Mutating a nanobody against a DUF2795 domain-containing protein

The target, a DUF2795 domain-containing protein from Eubacteriales: MMTKPSYPAFFHNIHRALRDVEYPITKEALLELVKDRDVRVDWNVTVPLSTMIEPIPQESFSCAADFYCRYIASLGN

The starting nanobody, numbered sequentially along its chain, as is the target: QVQLQESGGGLVQPGGSLRLSCAASGSSISNYKMGWYRQPPGKQREWVATINSNGFIQYADSVKGRFAISRDNAKNTVYLQMNDLKPEDTAVYYCNAESGGPFSWGQGTQVTVSS

In silico complex, binder last:
């Protein structure tokens, strides 16, 4: 039985944290841009944004959708 | 849906060690990013360590060199070896799993570091 609702703002918060990104961008430039940023990923849970980006194997991102696709892939495949 | 259960918490003296376990059921963790978070008394839950399915490991600065995360996919289990424990490490420790955004959480295990 689910005991608490899913956190509805998860991807919205990631999007907002990256709203000043101009694509295309290299992973290196993206990491420098966000090096001091945290993102709220669940009820009362924040993580450094770099922890989501560093594991992504691609060296550049052509658009926001490309970033999200690569992020999701880096989690398990 | 993956279900997570932490164990191995307890009371330990400063400088001591504990090994936390997170047993998963309902799904294999092979394709999940696994992590440990902690909630100190009166504070928000904070990130401690993550390990991706390919073995990439990251630590919060406050625990680097003292804590070690590992995974054993055959046992469907994630571990957190905690060495050189300090009073500020006192918290409820939560395991989590992620495979496409929103997190799945365990129930937590209490770690108390006190003389």
């Amino acid at each position: 039985m689910m005991t608490k609702p899913s956190y509805p703002a998860f991807f919205h918060n990631i999007h907002r944290a990256l709203r000043d990104v101009e694509y295309p961008i290299t992973k290196e430039a993206l990491l420098e841009l966000v090096k001091d940023r945290d993102v709220r990923v669940d009820w009362n849970v924040t993580v450094p944004l770099s922890t989501m980006i560093e594991p992504i194997p691609q060296e550049s991102f052509s658009c926001a959708a490309d970033f999200y696709c690569r992020y999701i892939a880096s989690l398990g495949n | 849906q993956v279900q997570l259960q932490e164990s191995g918490g307890g009371l330990v003296q400063p400088g001591g060690s504990l090994r936390l376990s997170c047993a998963a059921s309902g799904s294999s963790i092979s394709n999940y990013k696994m992590g440990w978070y902690r909630q100190p008394p009166g504070k928000q839950r904070e990130w401690v360590a993550t390990i991706n399915s390919n073995g990439f490991i990251q630590y919060a600065d406050s625990v680097k060199g003292r804590f070690a995360i590992s995974r054993d996919n055959a046992k469907n289990t994630v571990y957190l070896q905690m060495n050189d424990l300090k009073p500020e490490d006192t918290a409820v420790y939560y395991c989590n799993a992620e495979s496409g955004g929103p997190f799945s959480w365990g129930q937590g295990t209490q770690v108390t570091v006190s003389s």

All structures and outcomes here are computed predictions, and none has been checked by experiment.

Binder Tyr32 in CDR1 grazes target Leu75, and binder Gly101 in CDR3 grazes target Phe10, Phe11 and Leu75. Y32A with G101N: keep or toss, binding-wise?

Result: Toss; predicted binding worsens, and the variant has no reliable placement on the target. Polar asparagine may suit those hydrophobic neighbours poorly, or the tyrosine ring may be missed.

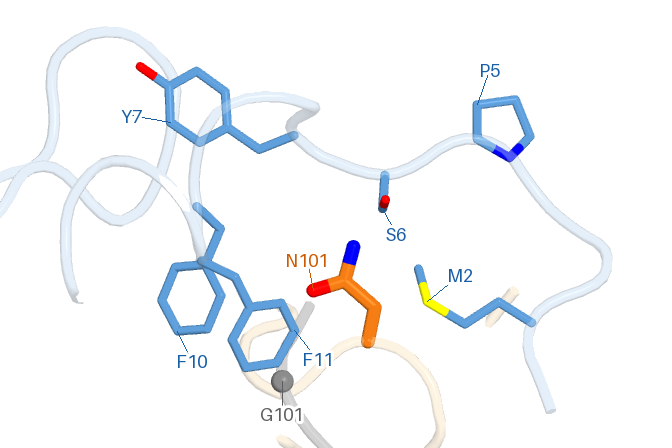
G101N beside target Tyr7, Phe10 and Phe11, with the old side chain gray, the new one orange and target residues blue. In every panel, a dashed line is a polar contact in that particular model; the text follows the consensus of the predictions, so the two can differ.

Binder Gln58 in CDR2 lies against target Thr51 and Pro55 and hydrogen-bonds to target Glu54. Binder Gly100 in CDR3 brushes target Phe11, Ile72 and Leu75. Does combining Y32R, Q58N and G100M improve or worsen binding?

Result: It worsens predicted binding, and the pose is uncertain. Asparagine, one carbon shorter than glutamine, may fall short of target Glu54.

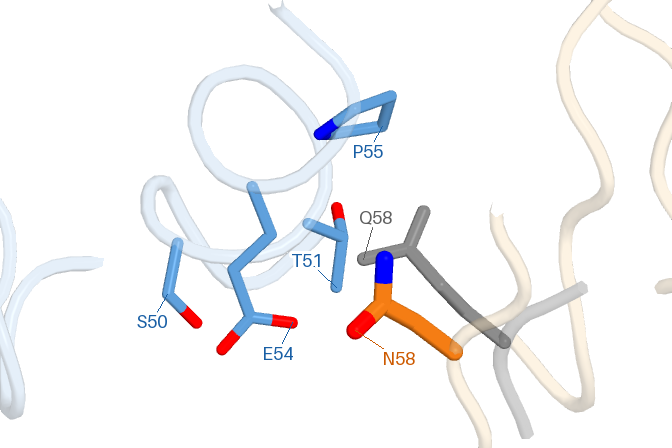
Q58N near target Thr51, Glu54 and Pro55.

Is a variant with Y32K and G100W, both at light contacts with target Leu75, a poorer binder than the running best?

Result: Yes, it is predicted to be poorer, with no dependable pose. Tryptophan may be too bulky, although each losing variant so far also removes binder Tyr32, which could support its loop.

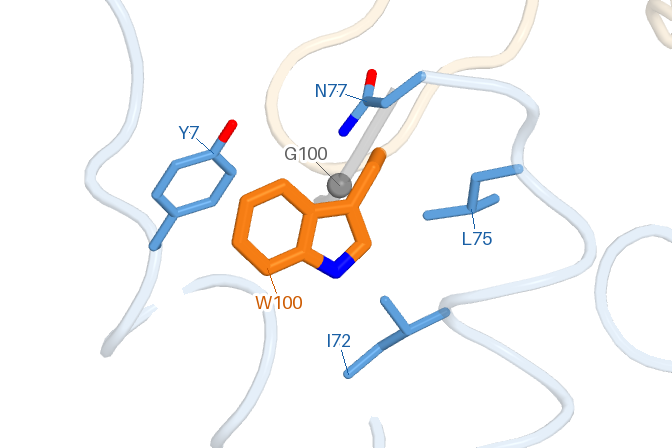
G100W near target Tyr7, Ile72 and Leu75.

In the binder's CDR3, Ser99 skims target Leu75 and Phe103 rests on target Val41. Is binding worse or better with S99T and F103G?

Result: Worse, by prediction, and the new contacts cannot be assigned. Glycine has no side chain to cover the valine, so lost hydrophobic contact is a plausible cause.

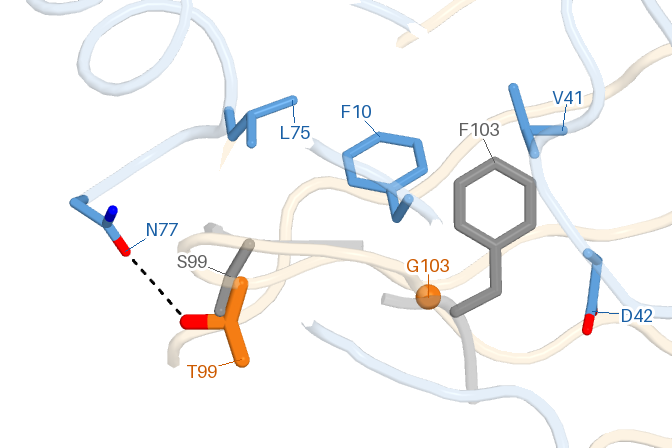
F103G and S99T near target Phe10, Val41 and Leu75.

Binder Phe56 in CDR2 lies against target Glu54 and Pro55, and binder Phe103 against target Val41. What do F56Y and F103M do to the interaction?

Result: Nothing notable; the modelled interaction holds, and the running best stays. Both new residues keep the old contacts, probably because tyrosine preserves the ring and methionine is still hydrophobic.

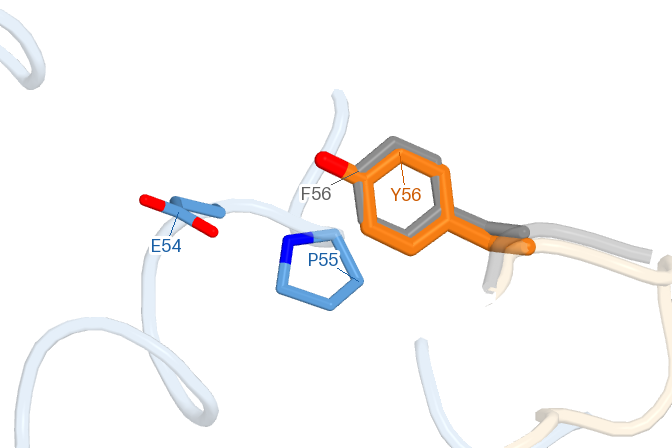
F56Y beside target Glu54 and Pro55.

Binder Phe56 and Gln58 both meet target Glu54 and Pro55, while binder Pro102 in CDR3 has no steady partner. Are F56Y, Q58N and P102E tolerated without loss of affinity?

Result: No, predicted affinity drops and the placement is unclear. Since F56Y appeared in a neutral variant, suspicion falls on the shortened glutamine or the charge replacing proline.

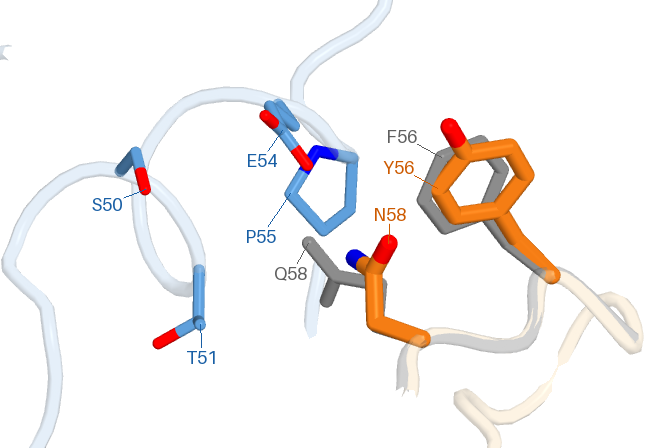
Q58N and F56Y near target Thr51, Glu54 and Pro55, with the variant laid onto the earlier design's pose.

Binder Ser53 in CDR2 touches target Gly76 and hydrogen-bonds to its backbone, and binder Gly101 sits by target Phe10 and Phe11. S53D with G101I: keep or toss?

Result: Toss; computed binding worsens, and no trustworthy pose emerges. Aspartate's side chain cannot donate a hydrogen bond as serine's can, and branched isoleucine may crowd the loop.

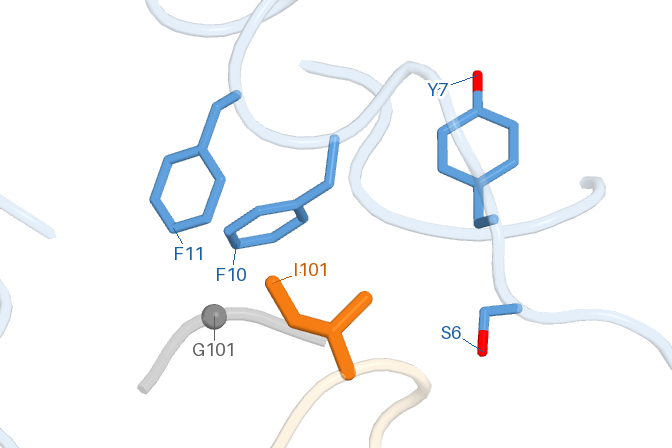
G101I near target Tyr7, Phe10 and Phe11, with the variant superimposed on the earlier design's pose.

Binder Ser99 and Gly101 both lightly touch target Leu75. Can you tell whether S99K with G101F improves or worsens binding?

Result: The pair worsens predicted binding and leaves the contacts unresolved. Phenylalanine matches the nearby aromatics chemically but may lack room, and lysine brings charge beside a leucine.

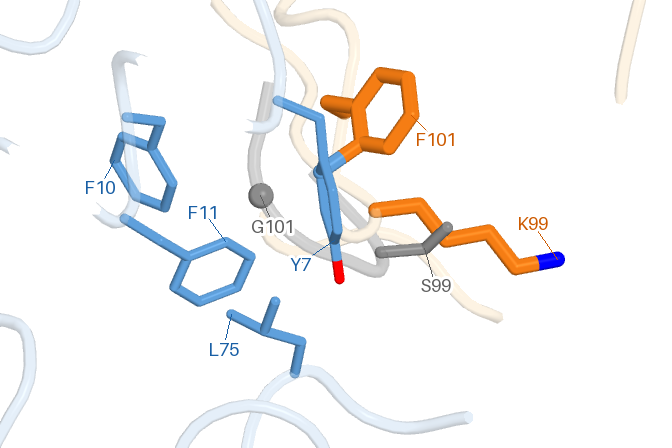
G101F and S99K near target Phe10, Phe11 and Leu75.

Binder Gly100 and Gly101 skim the hydrophobic patch around target Phe11 and Leu75. Is the G100Q, G101T variant a poorer binder than the running best?

Result: Yes, a poorer one in the model, without a convincing pose. Replacing both glycines may cost the loop flexibility it needs.

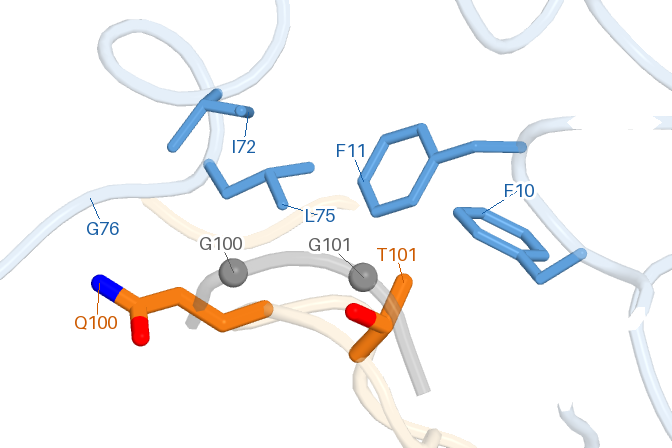
G101T and G100Q near target Phe10, Phe11, Ile72 and Leu75.

Binder Ser53 bonds to target Gly76, binder Phe56 meets target Glu54 and Pro55, and binder Gly100 only brushes target Phe11, Ile72 and Leu75. Is binding worse or better with S53G, F56Y and G100L?

Result: Far better, by prediction, and all three mutations enter the running best. Binder Gly53 makes a backbone-to-backbone hydrogen bond with target Leu75, and binder Ser30 gains one with target Asn77. Binder Leu100 settles against target Phe11 and Ile72, while binder Tyr56 keeps the old ring's contacts. Glycine may let the backbones approach while leucine covers hydrophobic surface, but their shares cannot be separated.

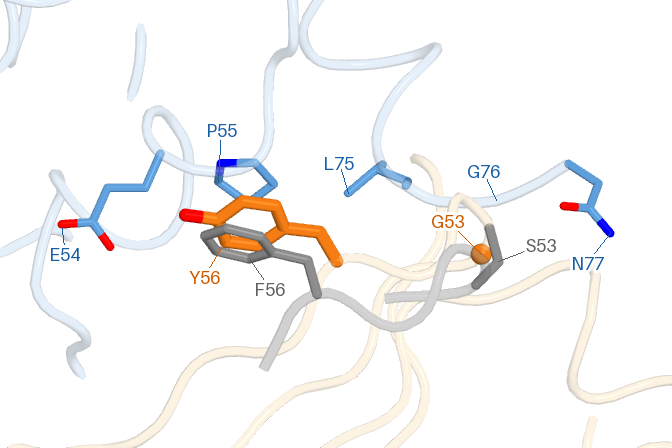
S53G and F56Y near target Glu54, Pro55, Leu75 and Gly76.

Binder Asn52 in CDR2 touches target Pro55 and bonds to the backbone of target Ser74. Binder Glu98 in CDR3 bonds to target Tyr71 and lies against target Leu75, and binder Gly101 grazes target Phe10. What do N52L, E98V and G101S do to the interaction?

Result: They greatly loosen the predicted interaction, leaving no clear pose. Leucine and valine cannot make side-chain hydrogen bonds, so two polar anchors are probably lost.

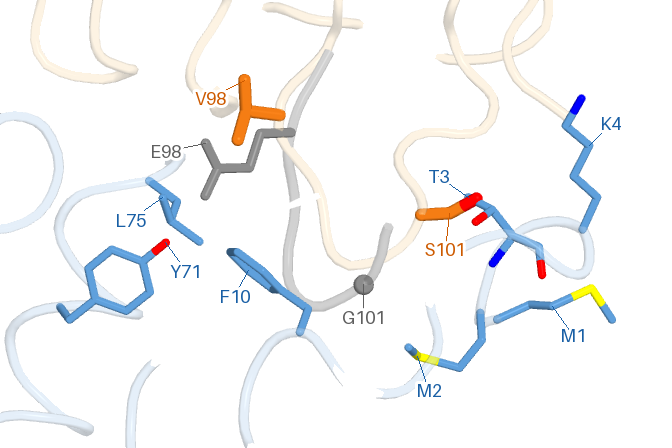
E98V and G101S near target Phe10, Tyr71 and Leu75, with the variant laid onto the earlier design's pose.

In the binder's CDR1, Ser30 bonds through its backbone to target Asn77. Binder Lys33 bonds to the backbones of target Thr51 and Leu75 and also leans on that leucine, while binder Gly101 grazes target Phe10. Are S30A, K33L and G101S tolerated without loss of affinity?

Result: No, much predicted affinity is lost, and the placement is unreliable. Alanine can still bond through its backbone, but leucine lacks lysine's reach and amino group. G101S, shared with the previous variant, could also contribute.

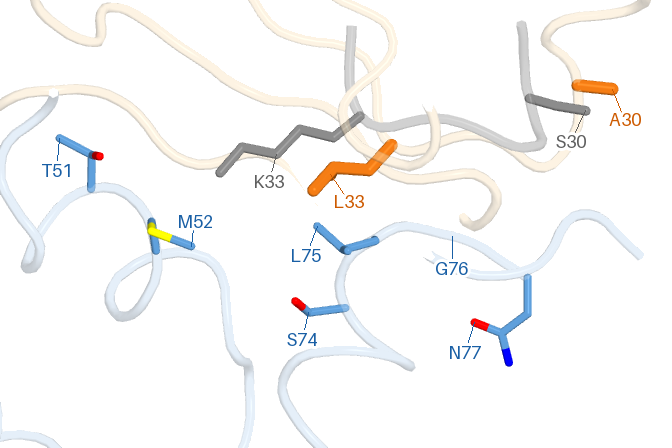
K33L and S30A near target Thr51, Leu75 and Asn77.

Binder Asn54 in CDR2 skims target Pro55, Ser74 and Asn77, and binder Gly101 skims target Phe10. N54Q with G101A: keep or toss?

Result: Keep; predicted binding improves, and both join the running best. Binder Gln54 hydrogen-bonds to the backbones of target Ala73 and Gly76, probably thanks to its extra length. Binder Ala101 brushes target Tyr7, and binder Asn52 loses its contact with target Pro55.

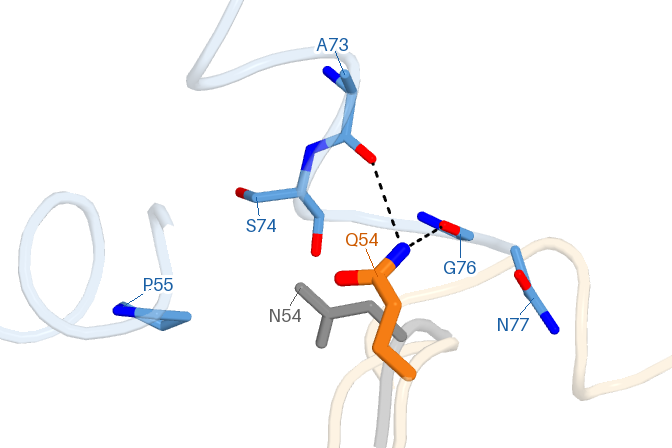
N54Q near target Ala73, Ser74 and Gly76.

Binder Asn31 in CDR1 grazes target Gly76 and Asn77, and binder Gly53 bonds to the backbone of target Leu75. Does N31R with G53Y improve or worsen binding?

Result: It sharply worsens modelled binding, and the contacts cannot be read. A tyrosine ring probably does not fit where the backbones meet, though arginine may share the blame.

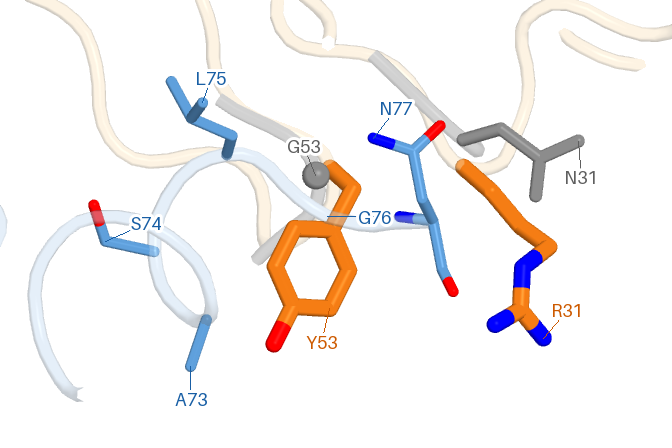
G53Y and N31R near target Leu75, Gly76 and Asn77.

Binder Tyr56 meets target Glu54 and Pro55. Binder Gln58 bonds to target Glu54 and the backbone of target Thr51, and binder Leu100 lies against target Tyr7, Phe11 and Ile72. Is the Y56H, Q58E, L100F variant a poorer binder than the running best?

Result: Yes, far poorer in the prediction, with no settled pose. Glutamate likely repels target Glu54, and either new ring may also fit badly.

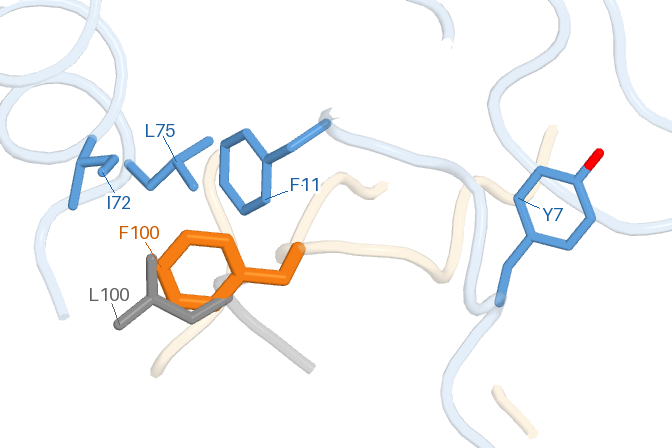
L100F near target Tyr7, Phe11 and Ile72.

Binder Leu100 contacts target Tyr7, Phe11 and Ile72, and binder Pro102 now rests on target Ser6. Is binding worse or better with L100R and P102L?

Result: Better, by prediction, and both are carried forward. Binder Arg100 only brushes target Ile72 and Leu75, and binder Leu102 only brushes target Pro5 and Tyr7. Binder Ala101 now sits against target Phe10, while binder Gln54 loses its bond to target Ala73. Removing proline may let the loop shift, but the contacts do not clearly explain the gain.

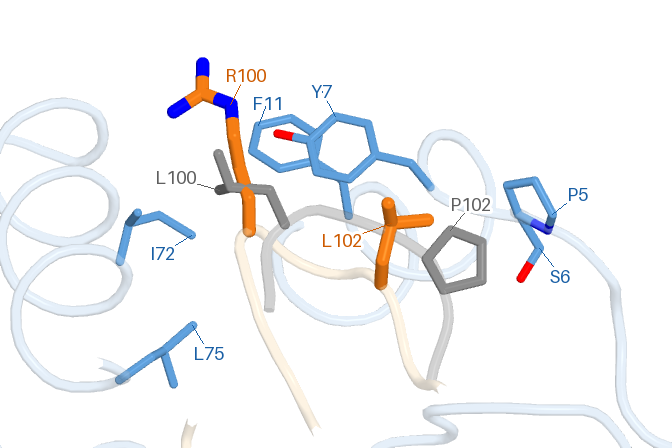
L100R and P102L near target Pro5, Tyr7, Ile72 and Leu75.

The best design carries S53G, N54Q, F56Y, G100R, G101A and P102L. It is predicted to bind far better than the start, with moderate confidence in its interface.

Its sequence: QVQLQESGGGLVQPGGSLRLSCAASGSSISNYKMGWYRQPPGKQREWVATINGQGYIQYADSVKGRFAISRDNAKNTVYLQMNDLKPEDTAVYYCNAESRALFSWGQGTQVTVSS

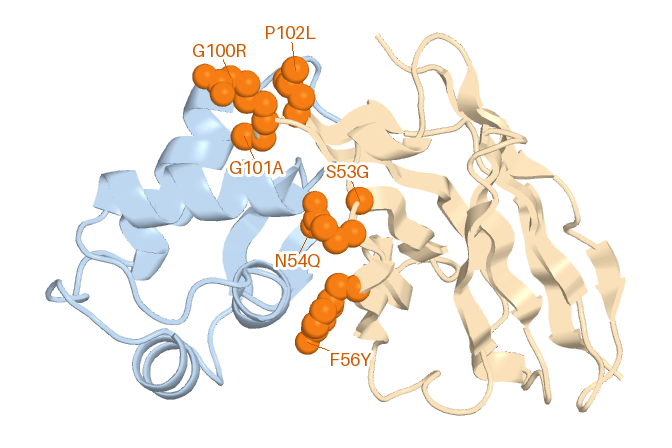
The whole final complex, with the target pale blue, the binder pale orange and side chains that differ from the start as orange spheres.

The predictions favor a binder that hydrogen-bonds to the target's backbone from Ser74 to Asn77, using binder Ser30, Lys33, Asn52, a tiny Gly53 and a longer Gln54. They also favor binder Gln58 by target Thr51 and Glu54, phenylalanine or tyrosine at binder position 56 by target Pro55, and binder Glu98 for target Tyr71. Binder framework residues Tyr37, Arg45, Trp47 and Trp105, never varied here, cover the target's stretch from Asp42 to Thr51.

In the binder's CDR3, the predictions favor glycine or alanine at 101 by target Phe10 and a hydrophobic side chain at 103 for target Val41. Leucine and arginine both appear in improved variants at 100, so that position need not be hydrophobic.

They disfavor bulk at binder positions 53 and 101, aromatic rings at 100, a shorter or acidic residue at 58, replacing Tyr32, and trading hydrogen-bonding side chains for hydrophobic ones. Every variant combines mutations, so each preference is an inference.